User: The target is an IclR family DNA-binding transcriptional regulator from Halobacteria.

Target sequence: MVATDIPAGTADNNRAETTVTSFRIIEALKSREYAGVTELAEELDLAKGTVHKHLNTLRELDYVIKEDHEYRLSLSFLGLGTAVRSRLPVYQEARQPLEKLTAATGEVASLMIPEHGYGIYVLRTYEGDHPDVNVNEGERLPLHATAGGKAILSYTPADERERILDVRGLPRLTENTITDRDALIDELRLVRDRRTSYDRAEYRENWHCIAQPITNEENRAIAAVTVSGPAERMEQKDSATDLASLVGSTVNSLQNRFYADY

Starting minibinder: NSDDDQLLDFALILYALKQAIYELQKEGKSDDEIIEEGAKALKKAMKAFAGDVDKDALYAYLQEKTADDPRLSKIVNAVIERLR

Predicted structure:
Amino acid sequence: MVATDIPAGTADNNRAETTVTSFRIIEALKSREYAGVTELAEELDLAKGTVHKHLNTLRELDYVIKEDHEYRLSLSFLGLGTAVRSRLPVYQEARQPLEKLTAATGEVASLMIPEHGYGIYVLRTYEGDHPDVNVNEGERLPLHATAGGKAILSYTPADERERILDVRGLPRLTENTITDRDALIDELRLVRDRRTSYDRAEYRENWHCIAQPITNEENRAIAAVTVSGPAERMEQKDSATDLASLVGSTVNSLQNRFYADY
Amino acid sequence: NSDDDQLLDFALILYALKQAIYELQKEGKSDDEIIEEGAKALKKAMKAFAGDVDKDALYAYLQEKTADDPRLSKIVNAVIERLR
């Protein structure tokens, strides 16, 4: 999935194809613990000599480590990622409120930030015995099929939202994914009416999510707070309590931390 | 320690209390058992989520947020009285 998200080029005279090839290799290594030249060449449909040359260059630049005949990404990428994330104001305030949300619900709490027409989980909190957390921090998720993404789209200017949908489409991830644009717009109106977004297995089978947007002074979403977990557990919690109200209280705490210093 | 931080703590405590009551009702526990175990759950949640909690403000919040459900309201009021 991740390696196939690198866009195809349309402006050949302004595009460094060697950079594209390097990042295809980097993305393939991201999805593995390690890989050899032959594995990468076959996966990416590249000549072995090309793969080997890129890996040697990345190793010389300290972005790849070679052990015997296999390669893996180095901790140099962690430095880049940490620098990017540490500068996000909403991230700087998010850990404690999200840890409280996890402690109260027993489920996964997340902060999603929109970028390039995707939602990125920049922080996820969960208890060590949570049954299944398979989306890591830094992963890109479709906005139309996720509770956080729909919360963000609901508070995104219409012209920008339409451009995102034109570029990213509405791919089907499950039987429950909204794949009709008019149906999505209707759903986004409901999200705005209640300031709460639900994803009932729209992205992942048997996985439910609830979300609310964090908005700036122009009422534009800059992030979303989410709670997610196995469908049966999430349905029980929503039936037993007002989970949306708890998420809303968490959003309010974050917004006040973020904006309170004036 | 803004007002919204306190309201988050109150919401977390309310959530924990409602979950405990719901599970006890689902298990078929008597009202006396629900009140006894609910009081323990409330005390535990207060320790977990609020250090120096304004108990009068918390109890008023809990009563306000459960007022629309008569059975829950009765249990919550009894739980609060157990802790006083």
């Amino acid at each position: 999935m991740v390696a196939t998200d690198i866009p195809a080029g349309t402006a050949d005279n302004n595009r460094a194809e060697t950079t594209v090839t390097s990042f295809r290799i980097i993305e393939a290594l991201k999805s593995r613990e390690y890989a050899g030249v032959t594995e990468l060449a076959e996966e990416l449909d590249l000549a072995k000599g090309t793969v080997h040359k890129h890996l040697n260059t990345l190793r010389e630049l300290d972005y790849v480590i070679k052990e015997d005949h296999e390669y893996r990404l180095s901790l140099s990428f962690l430095g880049l990622g940490t620098a990017v994330r540490s500068r996000l104001p909403v991230y700087q305030e998010a850990r404690q409120p999200l840890e409280k949300l996890t402690a109260a619900t027993g489920e996964v709490a997340s902060l999603m930030i929109p970028e390039h027409g995707y939602g990125i989980y920049v922080l996820r909190t969960y208890e060590g015995d949570h049954p299944d957390v398979n989306v890591n921090e830094g992963e890109r998720l479709p906005l139309h099929a996720t509770a956080g993404g729909k919360a963000i789209l609901s508070y995104t200017p219409a012209d920008e939202r339409e451009r995102i949908l034109d570029v990213r489409g509405l791919p089907r991830l499950t039987e429950n994914t909204i794949t009709d644009r008019d149906a999505l717009i209707d759903e986004l109106r409901l999200v705005r009416d209640r300031r709460t977004s639900y994803d009932r297995a729209e992205y992942r089978e048997n996985w439910h999510c609830i979300a609310q947007p964090i908005t700036n002074e122009e009422n534009r979403a800059i992030a979303a707070v989410t709670v997610s977990g196995p469908a049966e557990r999430m349905e029980q919690k929503d039936s037993a309590t007002d989970l949306a109200s708890l998420v809303g209280s968490t959003v309010n705490s974050l917004q006040n931390r973020f904006y309170a210093d004036y | 320690n803004s007002d919204d931080d306190q309201l988050l703590d109150f919401a977390l405590i309310l959530y924990a209390l409602k979950q405990a009551i719901y599970e006890l009702q689902k298990e078929g526990k008597s009202d006396d058992e629900i009140i006894e175990e609910g009081a323990k759950a409330l005390k535990k949640a207060m320790k977990a989520f609020a250090g120096d909690v304004d108990k009068d403000a918390l109890y008023a919040y809990l009563q306000e947020k459960t007022a629309d459900d008569p059975r829950l309201s009765k249990i919550v009021n009894a739980v609060i009285e157990r802790l006083r």

Model: Nothing here is measured in a lab; the structures and the effect of each substitution are computed predictions.

User: Does Q19W in the binder disrupt its association with the target?

Model: No, association is predicted to improve. Q19, on the binder's first helix, only grazes target residues Q236, K237, A240 and T241, whereas tryptophan rests against all four. Its broad ring probably covers a patch that glutamine leaves mostly open. Q19W is carried forward.

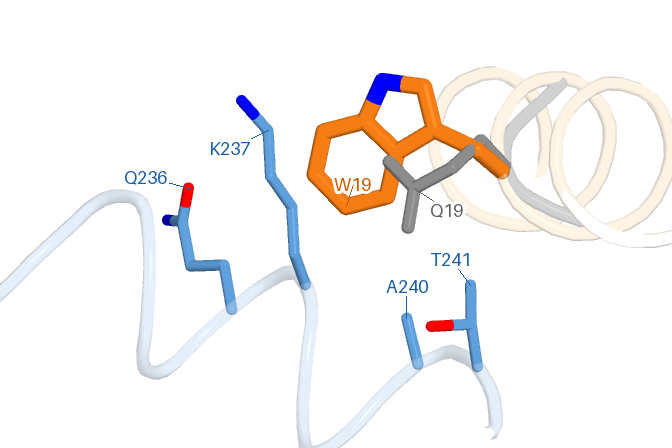
Q19W beside target Q236, K237, A240 and T241, with the old side chain in gray, the new one in orange and target residues in blue. These views use one predicted model apiece and draw its polar contacts as dashes; the text follows the consensus of the predictions, so the two can differ.

User: For binding, is the I34V mutant an improvement or a regression over the best design so far?

Model: Neither; it is predicted to perform on par. Position 34 lies on the binder's second helix, and neither isoleucine nor the smaller valine keeps in contact with the target. I34 stays.

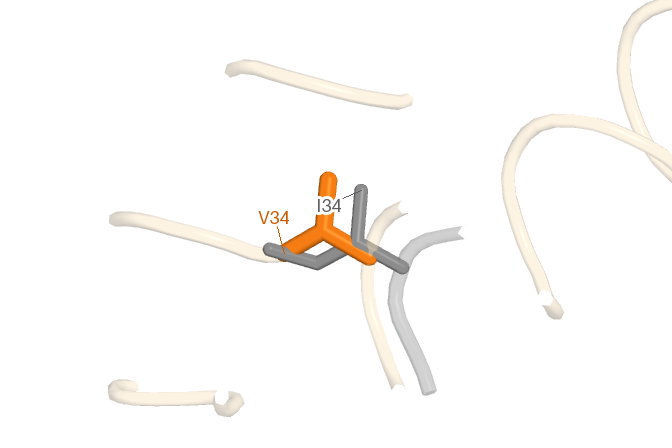
I34V, with no target residue near enough to draw.

User: Can you tell me whether D4A with L8F improves affinity?

Model: Yes, predicted affinity improves. On the first helix, binder L8 lies against target P97, S249, T250 and S253. Phenylalanine keeps these neighbors and also reaches target K100, whose long hydrocarbon stem may suit an aromatic ring. D4A gives up a hydrogen bond to target N256 but still touches it. The substitutions come together, so neither can take the credit alone, and both are kept.

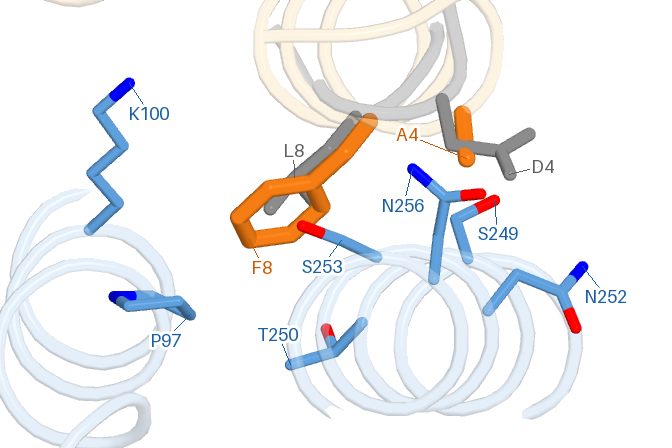
L8F and D4A with target P97, K100, S249, T250, S253 and N256.

User: How would binding shift if the binder took on Y15H and A16V?

Model: It is predicted to strengthen. Binder Y15, further along the first helix, sits among target A104, T105, T241, L243 and L246. Histidine holds those contacts and adds hydrogen bonds to T241 and the backbone of A104, plausibly because its compact ring places nitrogens within reach of both.

Binder A16 has no lasting contact, but valine meets target A104, as binder L12 now does too. The gain could come from the hydrogen bonds, the extra nonpolar contact or both. This mutant becomes the best design so far.

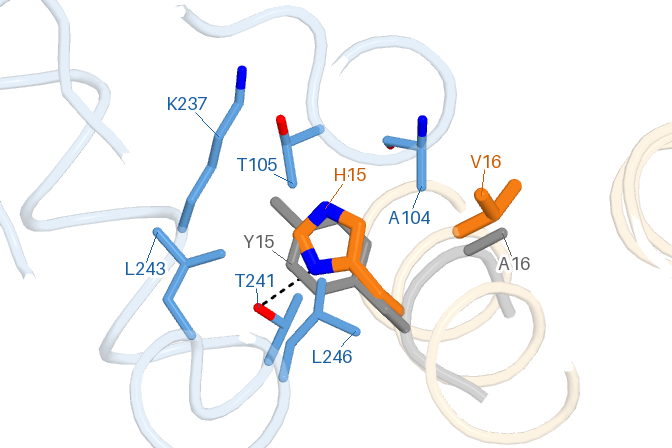
Y15H and A16V with target A104, T105, T241, L243 and L246.

User: Is binding diminished in the mutant with L17A and A48Q?

Model: No, predicted binding is about the same. Binder position 17, on the first helix, does not engage the target as leucine or alanine. On the second helix, A48 has no stable contact and glutamine merely brushes target A103, apparently too lightly to matter. Neither substitution is kept.

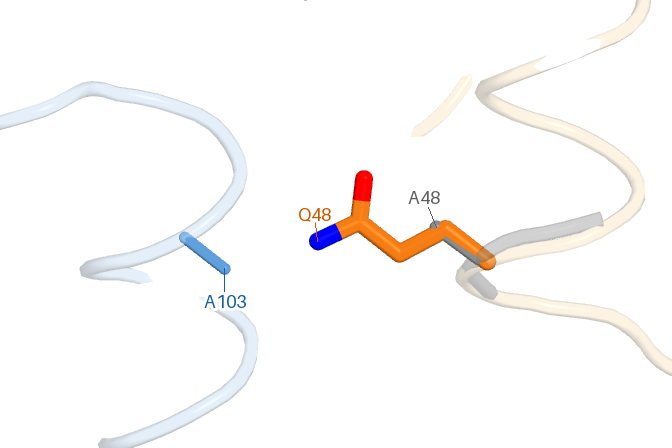
A48Q near target A103.

User: Do K43R and E81D disrupt association?

Model: No, modelled association is essentially unaffected. These binder positions, on the second and fourth helices, make no persistent target contact before or after, and each retains its charge. The best design so far is unchanged.

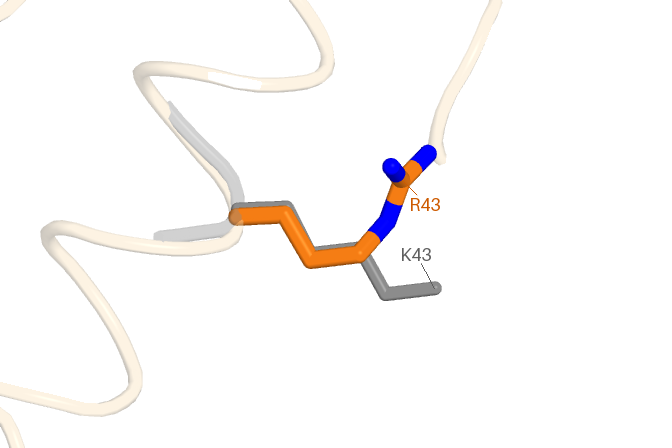
K43R, with no target residue close enough to show.

User: Is the mutant with F8A and L12V an improvement or a regression?

Model: A large regression in predicted binding. Where binder F8 spreads across target P97, K100, S249, T250 and S253, alanine only skims the serines. Binder L12 contacts target K100, A104 and L246, and the shorter valine loses K100. Shrinking side chains on adjacent helical turns likely leaves a gap in the interface, though their separate costs are unknown. F8 and L12 stay.

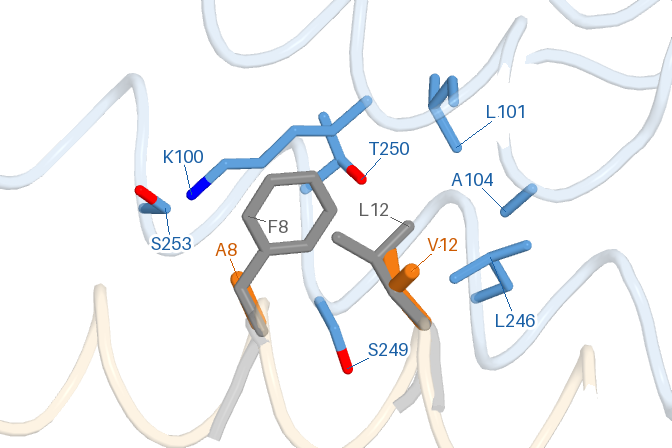
F8A and L12V with target K100, A104, L246, S249, T250 and S253.

User: Does D5Q with L12D improve affinity?

Model: No, predicted affinity drops sharply. In the best design so far, D5 on the first helix forms a hydrogen bond to target S253 and a salt bridge with target R257, while binder L12 nestles against target K100, A104 and L246. The mutant cannot be placed reliably on the target, so its contacts are unknown.

Chemically, glutamine lacks the charge for a salt bridge, and aspartate would be costly to bury beside alanine and leucine. Either could contribute, and both are dropped.

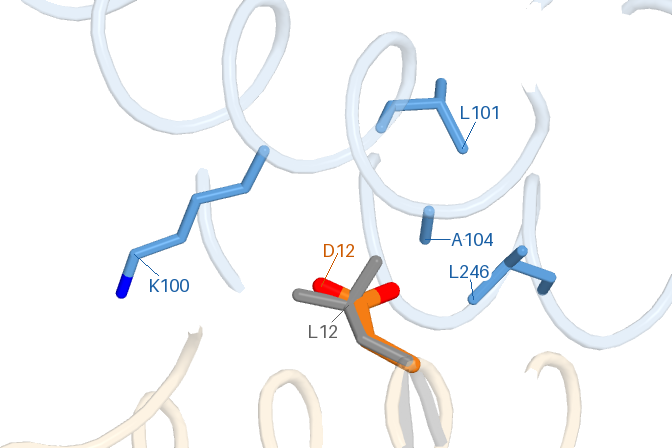
L12D laid onto the earlier design's pose, with target K100, L101, A104 and L246.

User: How would binding shift with W19L and E37Q?

Model: It is expected to weaken. Binder W19 covers target Q236, K237, A240 and T241, but leucine retains only K237. Position 37, on the binder's second helix, has no regular target contact in either form. That makes the lost ring the likelier cause and suggests that this patch needs breadth as well as hydrophobicity. Neither substitution is carried forward.

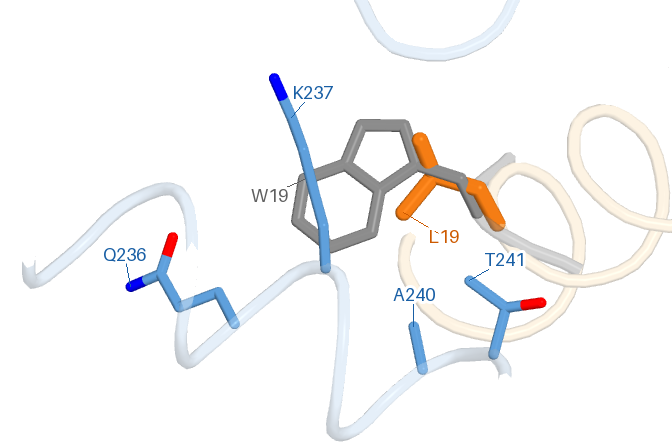
W19L with target Q236, K237, A240 and T241.

User: Is binding diminished in the mutant with D5L and W19D?

Model: Yes, predicted binding is greatly diminished. Leucine at binder position 5 loses the hydrogen bond to target S253 and the salt bridge with R257, and hardly reaches either residue. Aspartate at position 19 trades tryptophan's broad coverage for glancing contact with target K237, A240 and T241.

Elsewhere, binder A4 loses target N256, and binder E23 gains a hydrogen bond to target Q236, which evidently does not compensate. The helix seems to loosen at both ends of the interface, but the blame cannot be apportioned. D5 and W19 stay.

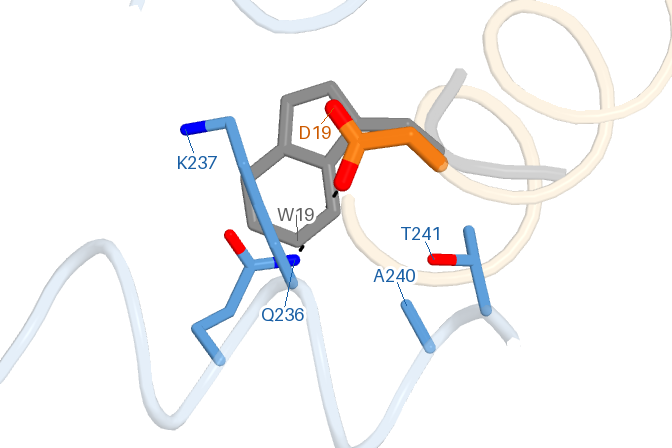
W19D with target Q236, K237, A240 and T241.

User: Does A78G disrupt association?

Model: No, computed association is much the same. Glycine can destabilize a helix, but this position on the binder's fourth helix has no sustained target contact with either residue. A78 is retained.

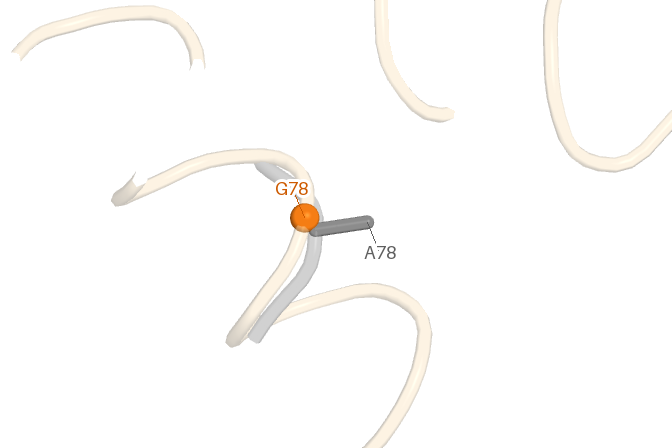
A78G, with no target residue near enough to draw.

User: Is the mutant with V16F and F49E an improvement or a regression?

Model: It is predicted to be a severe regression. Binder V16 touches target A104, whereas phenylalanine finds no stable contact, perhaps because it is too bulky for that spot. F49, on the binder's second helix, lies against target K100, A103 and A104. Glutamate replaces that with a salt bridge to K100, which may be a poor exchange for covering the nonpolar alanines. Either substitution could drive the loss, and neither is kept.

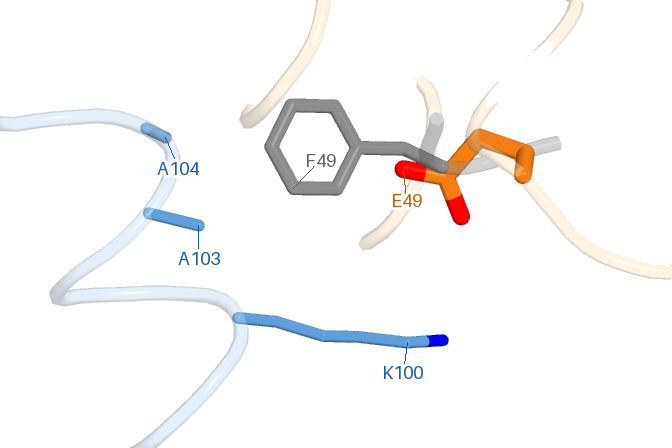
F49E with target K100, A103 and A104.

User: Can you tell me whether S73G improves affinity?

Model: No, predicted affinity holds steady. Neither serine nor glycine engages the target from this position on the binder's fourth helix. The best design so far keeps S73.

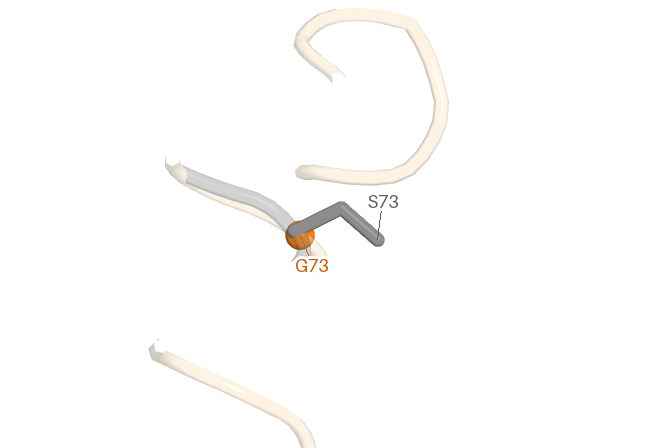
S73G, with no target residue close enough to show.

User: How would binding shift if the binder took on L12W?

Model: It is predicted to weaken greatly. Binder L12 fits between target K100, A104 and L246. With tryptophan, no trustworthy bound arrangement emerges, so there are no new contacts to explain the result. A reasonable inference is that the site suits a medium-sized nonpolar side chain and has no room for a double ring. That also fits the losses with valine and aspartate, although each comes with another substitution. L12 stays.

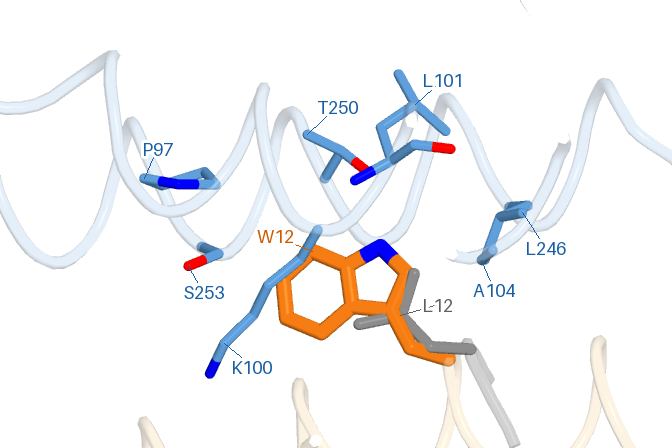
L12W among target P97, K100, L101, A104, L246, T250 and S253.

User: Which design is best overall?

Model: The one carrying D4A, L8F, Y15H, A16V and Q19W. It is predicted to bind far better than the start, and its interface is modelled with confidence.

Its sequence: NSDADQLFDFALILHVLKWAIYELQKEGKSDDEIIEEGAKALKKAMKAFAGDVDKDALYAYLQEKTADDPRLSKIVNAVIERLR

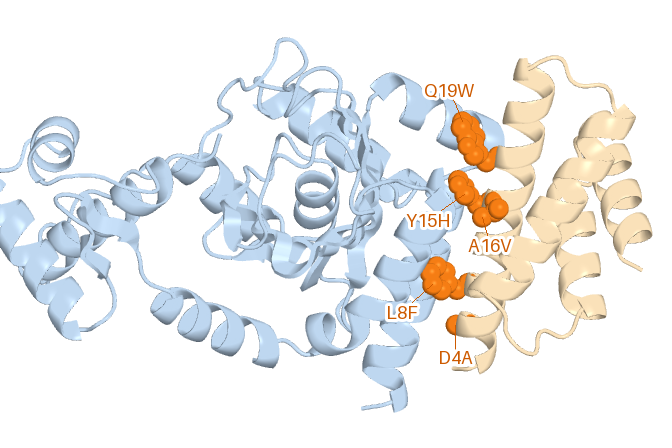
The whole final complex, with the target in pale blue, the binder in pale orange and side chains that differ from the start as orange spheres.

User: What does this target want from a binder?

Model: The predictions favor one binder helix laid against the target's helices, supported by F49 from a second. Binder position 19 prefers a broad aromatic over target Q236, K237, A240 and T241, and position 12 suits leucine between target K100, A104 and L246. Single substitutions support both preferences.

Paired substitutions point to phenylalanine at binder position 8 near target P97 and K100, alongside alanine at 4. They also point to a hydrogen-bonding histidine at 15 between target A104 and T241, with a compact valine at 16. Around this core, binder D5 and D9 pair with target R257 and K100 respectively, and binder K18 and Y22 touch the patch around target A240 and T241, though D9, K18 and Y22 are untested.

The predictions argue against shrinking binder positions 8 or 19, or making 12 shorter, charged or much bulkier. They also disfavor mutants that remove the charge at 5, or that combine a bulky 16 with an acidic 49. The substitutions tried away from the interface change little, so the favored route is to fit side chains closely to the target's nonpolar patches while preserving the nearby hydrogen bonds and salt bridges.